# Side-chain swaps in a minibinder against MaoC domain protein dehydratase

The target is MaoC domain protein dehydratase: MSTPSGPSSSPSADAFPVPADERSFEDYRPGAVYEFGSVTVSEEEIIVFASRYDPQSFHVDPVAAVQGPFGGLVASGWHTCALMMRQFAEHYLPTAASLGSPGVDEVRWLKPVRPGDRLHLRLEVLDTRLSRSDPRRGIVRTFAELVDELGEPVLSMTVVSLMRSREGAGEQPASPPASG

The starting minibinder is: MAELFLEYLKKHKVKVQRKLEGMLAEYRRTGSEEDRQKAEKTAEGYYAFYQRRERHVRRKYDLRTEIGRQMLQQILEIQAWLREMLRIVRAAR

Predicted starting complex, target first:
Amino acid sequence: MSTPSGPSSSPSADAFPVPADERSFEDYRPGAVYEFGSVTVSEEEIIVFASRYDPQSFHVDPVAAVQGPFGGLVASGWHTCALMMRQFAEHYLPTAASLGSPGVDEVRWLKPVRPGDRLHLRLEVLDTRLSRSDPRRGIVRTFAELVDELGEPVLSMTVVSLMRSREGAGEQPASPPASG
Amino acid sequence: MAELFLEYLKKHKVKVQRKLEGMLAEYRRTGSEEDRQKAEKTAEGYYAFYQRRERHVRRKYDLRTEIGRQMLQQILEIQAWLREMLRIVRAAR
Repeated sequence: MSTPSGPSSSPSADAFPVPADERSFEDYRPGAVYEFGSVTVSEEEIIVFASRYDPQSFHVDPVAAVQGPFGGLVASGWHTCALMMRQFAEHYLPTAASLGSPGVDEVRWLKPVRPGDRLHLRLEVLDTRLSRSDPRRGIVRTFAELVDELGEPVLSMTVVSLMRSREGAGEQPASPPASG
Repeated sequence: MAELFLEYLKKHKVKVQRKLEGMLAEYRRTGSEEDRQKAEKTAEGYYAFYQRRERHVRRKYDLRTEIGRQMLQQILEIQAWLREMLRIVRAAR
């Protein structure tokens, strides 16, 4: 255990303490803080994503973008969401117990993301509860930030995750949500 | 990723050519030094962009593959076109 871990600790843990295929609802503890992952965003990636999903000039044309509102090429906000979600799925979510998500409570785009930026995921478990109608299922709310090298958030999102409870296991709940 | 980036390069080349042809046509209509300078600056910006793209493609992609060769071909073609555009715009000073 080379880094601090666990709830309420500062600094945050750099790995989730349970392997992804063994995680379940009970492993998510309110107040726990984690920082993991790393991704670098390239000019090519910004252009390719935006050409497909958000083809505004300041996301696809670096020359035109200099004259635009951001003074240069910036990633689509939706690309930034995808970057966060990749780190969230790879480092935080269970692989076997995940039941998907009914949505997010809030998204904020806080700082432009530019070619060459290096970003990582910082998050805190906000609260957890078992479903009253199906106690084999739990609800975990997580505050997630994608942060730059200065520790400044570029994106924040409150994610609602559904996952199986280990202790409520016995009968299969209703059809699981689509895997994410 | 490679196929999508090649598609982008092909489409972006056409957009750049149309943009600069329009700017040159506007300069020829007005005679304005401001319009000439706009065209020159824009052409210089795209030339620098495609020079960065050439270095990137040569570093990242296997140029013996068809996709890598096509990426480089698109980049070199627009670079040559931009050099000629710059010659024209600069000679008009």

Every structure and every change in binding described here comes from a computational model, and none has been measured.

## Tyrosines and their neighbors at the interface

The first mutant is Y8->D. In the binder's first helix, Y8 rests against target I47 and hydrogen-bonds to the backbone of target V60. Introducing the swap sharply decreases predicted affinity. The model can no longer place the binder reliably, probably because a short, charged aspartate can neither cover the isoleucine nor reach that backbone.

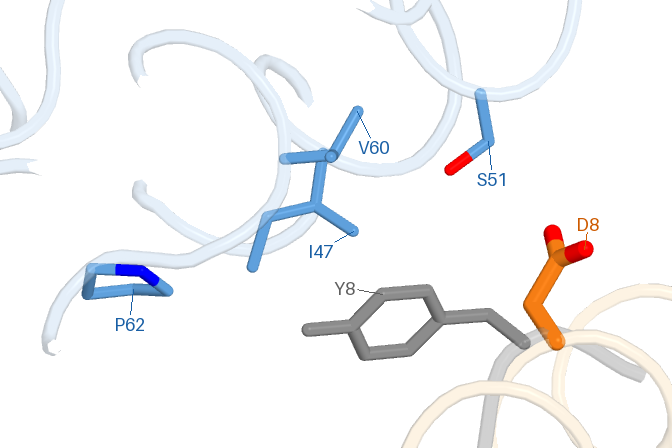
Y8->D, overlaid on the earlier pose near target I47, S51, V60 and P62, with the old side chain gray, the new one orange and target residues blue. The close-ups each come from a single predicted structure, whose polar contacts are dashed; the text follows the consensus of the predictions, so the two can differ.

Y61->H changes a binder loop residue that lies against target E44 and hydrogen-bonds to it. By the model's reckoning, this mutant binds about as well as the starting design, which remains the best design so far. Histidine keeps the hydrogen bond without the packing. Elsewhere, binder K60 loses its salt bridge to target E44, and binder Y8 gains contact with target V60. A smaller hydrogen-bonding ring seems adequate here.

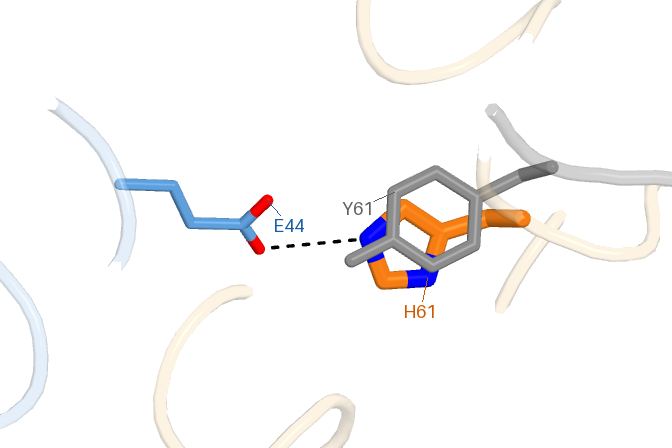
Y61->H beside target E44.

Y46->W and F49->D come together in the second helix. Binder Y46 hydrogen-bonds to target D61 and leans on D61 and V63, while binder F49 covers target P62. All told, the mutant is predicted to bind much more weakly than the starting design, and no dependable arrangement emerges. Tryptophan may fit poorly, or aspartate may be unwelcome against a nonpolar proline, but the two effects cannot be separated.

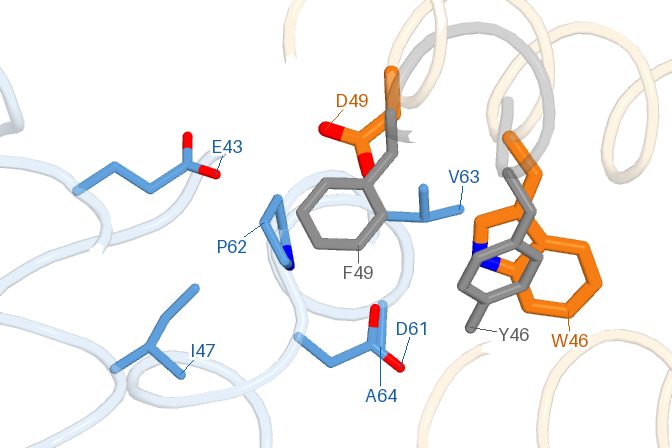
Y46->W and F49->D among target E43, I47 and D61 through A64.

## Around target E43, E44 and V48

R52->K and K60->E alter two salt bridges, from binder R52 to target E43 and from binder K60 to target E44. Introducing the pair leaves predicted affinity about unchanged, and neither swap is kept. K52 preserves its bridge, while E60 makes no lasting contact. Binder Y8 gains target S51 and binder H12 hydrogen-bonds to target D61, but binder M1 and L4 lose some packing. The bridge from position 60 looks dispensable, although the new contacts may be compensating.

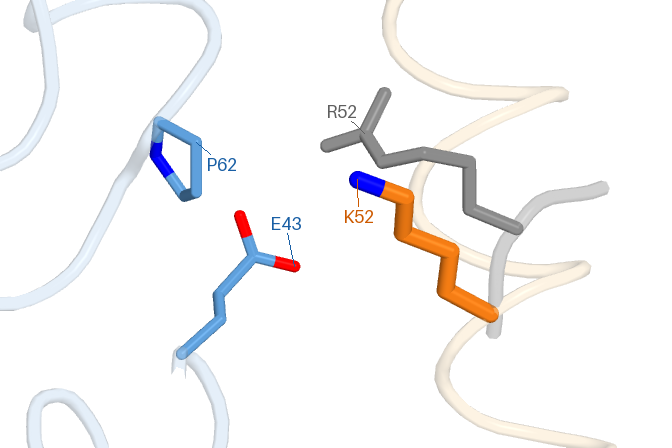
R52->K near target E43 and P62.

Y8->T and Y46->R replace the binder tyrosine at target I47 and V60 and the one at target D61 and V63. The model rates this mutant a far weaker binder than the best design so far, and leaves its position uncertain. Arginine could in principle pair with target D61, but that apparently cannot make up for removing two rings that both pack and hydrogen-bond.

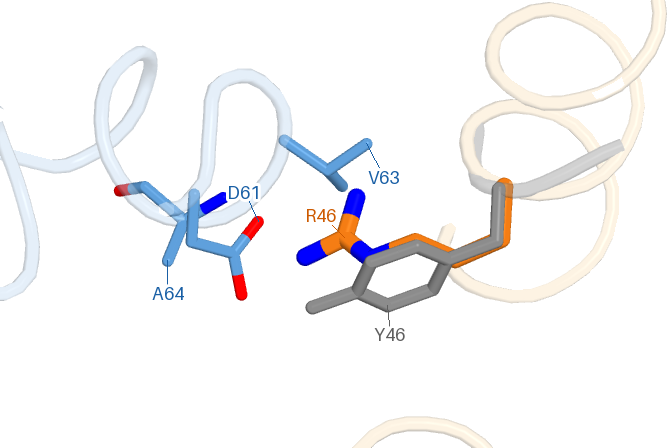
Y46->R, overlaid on the earlier pose near target D61, V63 and A64.

The next mutant combines L4->Q with K60->Y. Binder L4 sits against target V48 and R52, and binder K60 pairs with target E44. Overall, it is expected to bind far more weakly, and its contacts cannot be assigned with confidence. Since earlier mutants tolerate losing the K60 bridge, suspicion falls on putting polar glutamine against a valine, though a bulky tyrosine at position 60 could also be responsible.

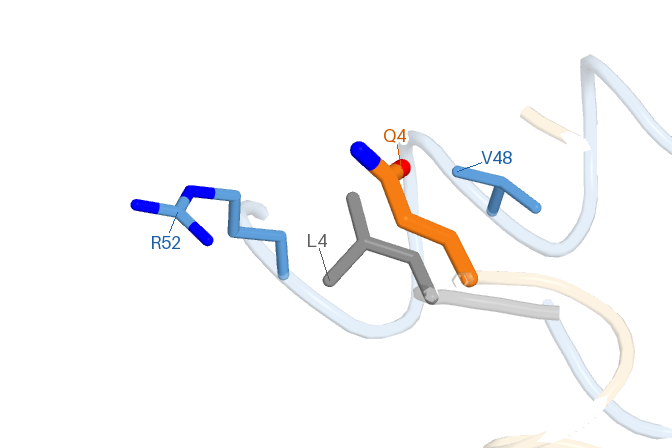
L4->Q beside target V48 and R52.

F5->H and Y8->R both change the first helix, where binder F5 touches target E44 and V48, and binder Y8 meets target I47 and V60. Introducing them greatly lowers computed affinity. No convincing complex forms in the model, plausibly because the target's isoleucine and valine now face much more polar partners.

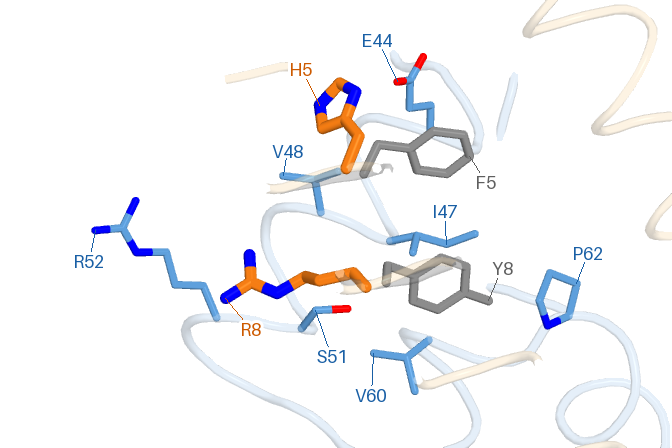
F5->H and Y8->R, overlaid on the earlier pose near target E44, I47, V48 and V60.

R52->Y replaces a binder arginine that forms a salt bridge with target E43. By the model's estimate, the mutant is a weaker binder than the starting design, and it has no well-defined placement. Lysine is tolerated here in an earlier pair, so positive charge is probably what this position contributes.

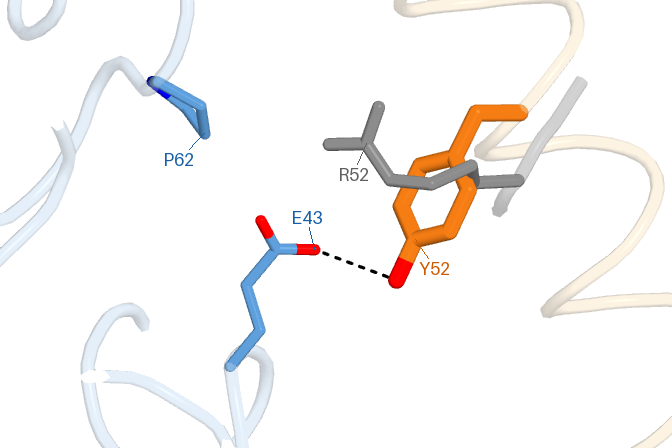
R52->Y near target E43 and P62.

## Along the second helix

G45->V accompanies another Y46->R. Binder G45 only grazes target V63, whereas binder Y46 engages both D61 and V63 on the target. Taken together, the swaps are predicted to weaken binding greatly, and the binder finds no reliable seat. Both mutants carrying R46 fare badly, which suggests that the tyrosine matters, although each includes a second swap.

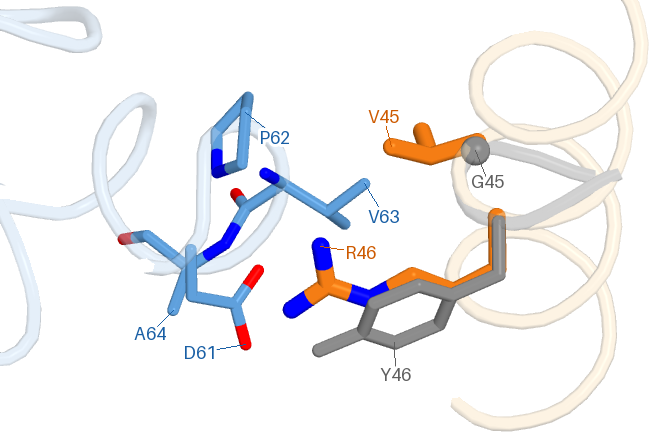
G45->V and Y46->R, overlaid on the earlier pose near target D61 through A64.

R53->M and H56N's counterpart positions face the adjacent glutamates: binder R53 forms a salt bridge with target E43, and binder H56 touches and hydrogen-bonds to target E44. Introducing R53->M and H56->N together greatly increases predicted affinity, and this becomes the best design so far, with both swaps carried forward. Yet M53 merely brushes target E43, and N56 has no persistent partner. The contacts do not explain the gain, and neither swap can take the credit alone.

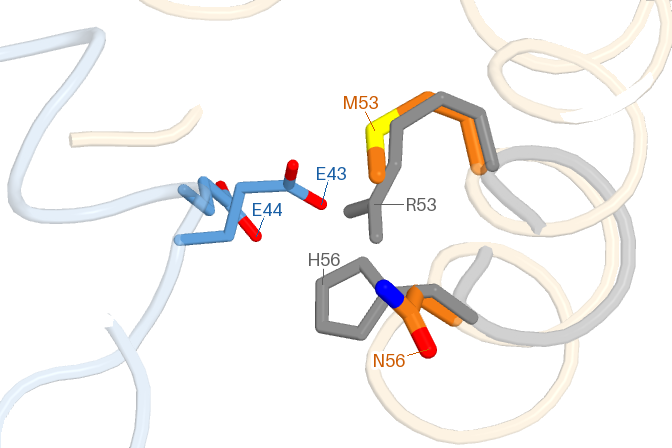
R53->M and H56->N beside target E43 and E44.

F49->Y is paired with I67->E. In the updated design, binder F49 rests on target I47 and P62, while binder I67, in the third helix, has no regular contact with the target. The model judges this mutant a weaker binder than the best design so far. Y49 touches target P62 and V63 but not I47, and E67 remains unengaged. The added hydroxyl may lack a partner, or the glutamate may disturb the binder's own fold.

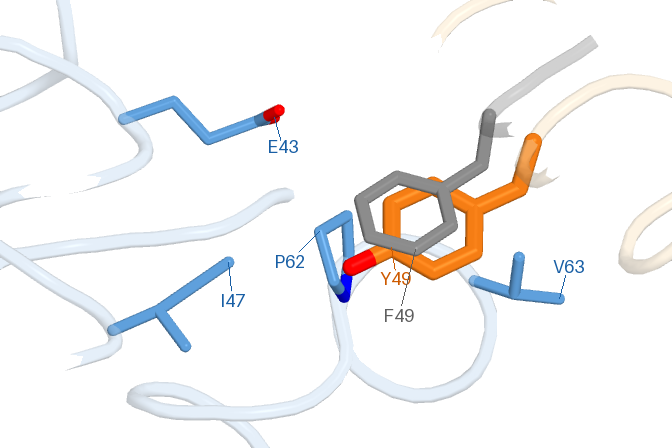
F49->Y among target E43, I47, P62 and V63.

## Facing target V48 and V63

F5->R replaces the binder ring that lies across target E44 and V48. All told, the mutant is predicted to bind much more weakly. R5 forms a salt bridge with target E44 but no longer covers V48. Binder N56 gains a hydrogen bond to the same glutamate, and binder Y61 stops packing against it. The likely lesson is that extra polar contacts do not repay the loss of nonpolar cover over the valine.

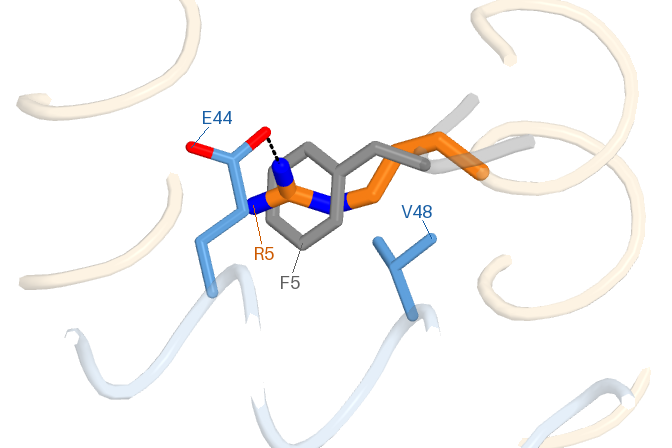
F5->R beside target E44 and V48.

G45->W puts the largest side chain where the binder's glycine scarcely reaches target V63. Introducing it leaves computed affinity about the same, so glycine stays. W45 lies against target V63 and Q67, while binder F49 shifts from target I47 to V63. There seems to be room for bulk here, but little reward for it.

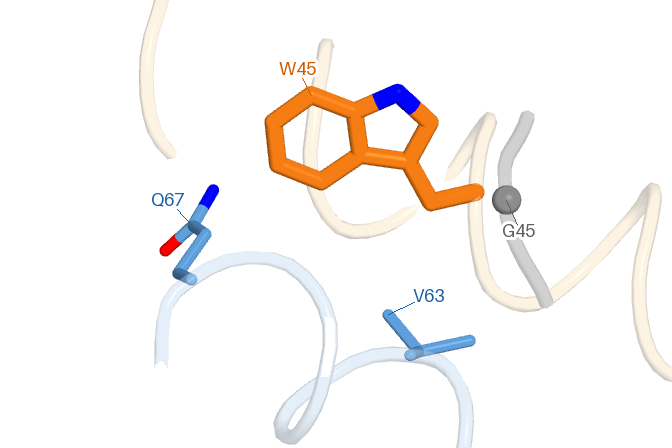
G45->W beside target V63 and Q67.

## Between target E43 and P62

F49->N exchanges the binder ring on target I47 and P62 for a small amide. By the model's reckoning, the mutant is a weaker binder than the best design so far. N49 touches only target V63, and is probably too small and polar to cover the proline.

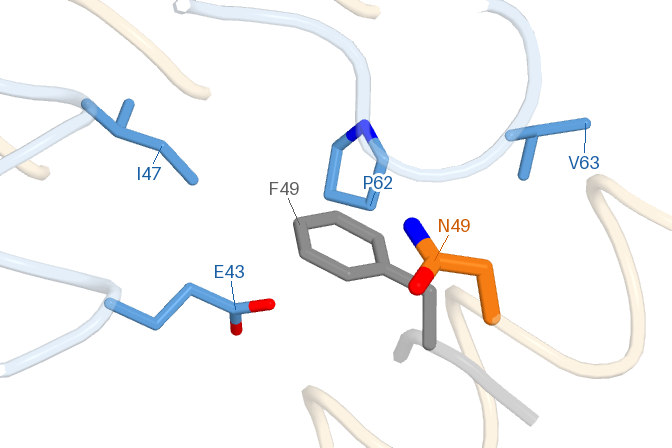
F49->N among target E43, I47, P62 and V63.

M53->K returns a positive charge to a binder position that only skims target E43. On balance, the mutant is predicted to bind about as strongly, and methionine stays. K53 restores the salt bridge to target E43, and binder F49 trades target I47 for V63. The bridge appears to add little, perhaps because pairing charges costs them favorable contact with water. This also argues against loss of charge alone as the reason for the earlier gain.

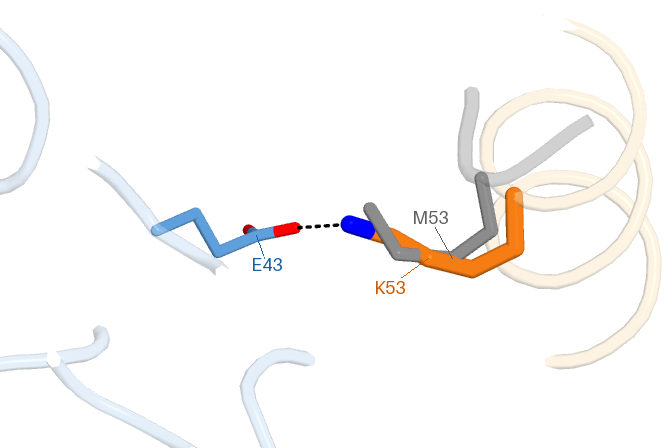
M53->K beside target E43.

Y8->F and Y46->W keep both binder positions aromatic while removing their hydroxyls. The tyrosines hydrogen-bond to target V60 and D61, respectively, and also touch target I47 and V63. Introducing the pair sharply decreases modelled affinity, leaving no trustworthy picture of the complex. An aromatic ring alone seems insufficient at one or both sites, whether because a hydrogen bond is lost or because tryptophan is too large.

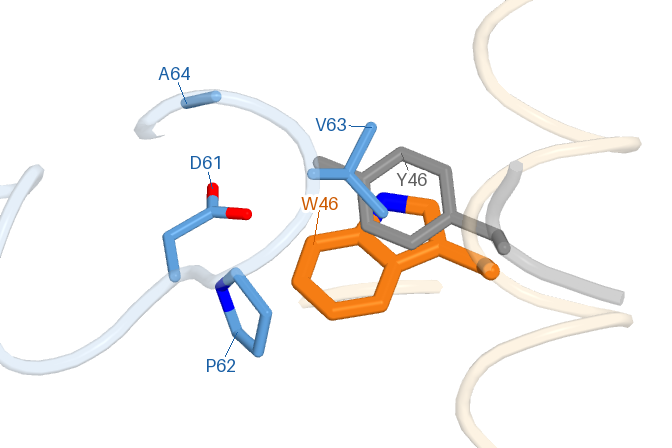
Y46->W near target D61, P62, V63 and A64.

F49->W enlarges the binder ring that rests on target I47 and P62. The model rates this mutant a stronger binder than the best design so far, and the swap is kept. W49 covers target P62 and V63 and hydrogen-bonds to target E43, while binder Y61 loses its packing against target E44. Tryptophan probably suits the site because it combines a broad face with an NH that reaches the glutamate, a bond that neither tyrosine nor asparagine makes here.

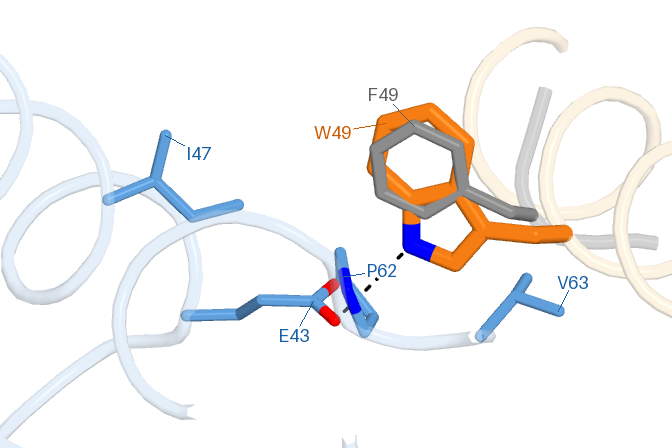
F49->W among target E43, I47, P62 and V63.

## The interface as a whole

The best design overall carries F49->W, R53->M and H56->N, and is predicted to bind far more strongly than the starting design, with a confidently modelled interface.

Its sequence is: MAELFLEYLKKHKVKVQRKLEGMLAEYRRTGSEEDRQKAEKTAEGYYAWYQRMERNVRRKYDLRTEIGRQMLQQILEIQAWLREMLRIVRAAR

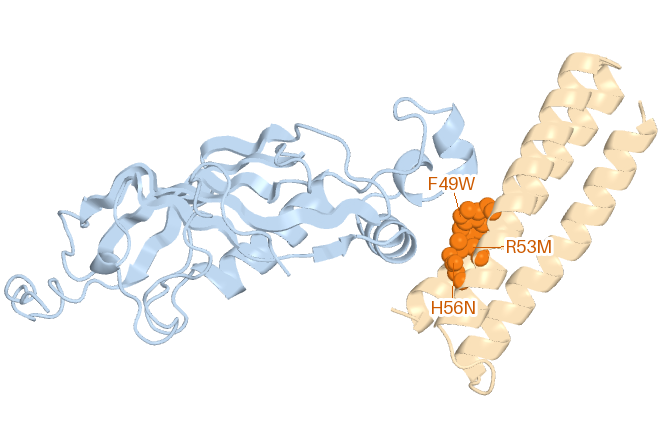
The final complex, with the target pale blue, the binder pale orange and the side chains changed by F49->W, R53->M and H56->N as orange spheres.

The predictions favor a binder that covers the target's nonpolar residues and hydrogen-bonds beside them. In the first helix, that means nonpolar side chains over target V48, from F5 and probably L4, with Y8 spanning target I47 and the V60 backbone. In the second helix, they favor tryptophan at 49 for target P62, V63 and E43, and a positive charge at 52 for E43. Binder Y46, on target D61 and V63, appears worth keeping, though it is only ever changed alongside another residue.

The model also favors M53 with N56 over the original pair, with lysine at 53 doing about as well, and it allows some freedom at binder positions 45, 60 and 61. The changes to avoid are charged residues at binder positions 5 and 8, small polar ones at 49, and trading nonpolar cover for another salt bridge to the target's glutamates.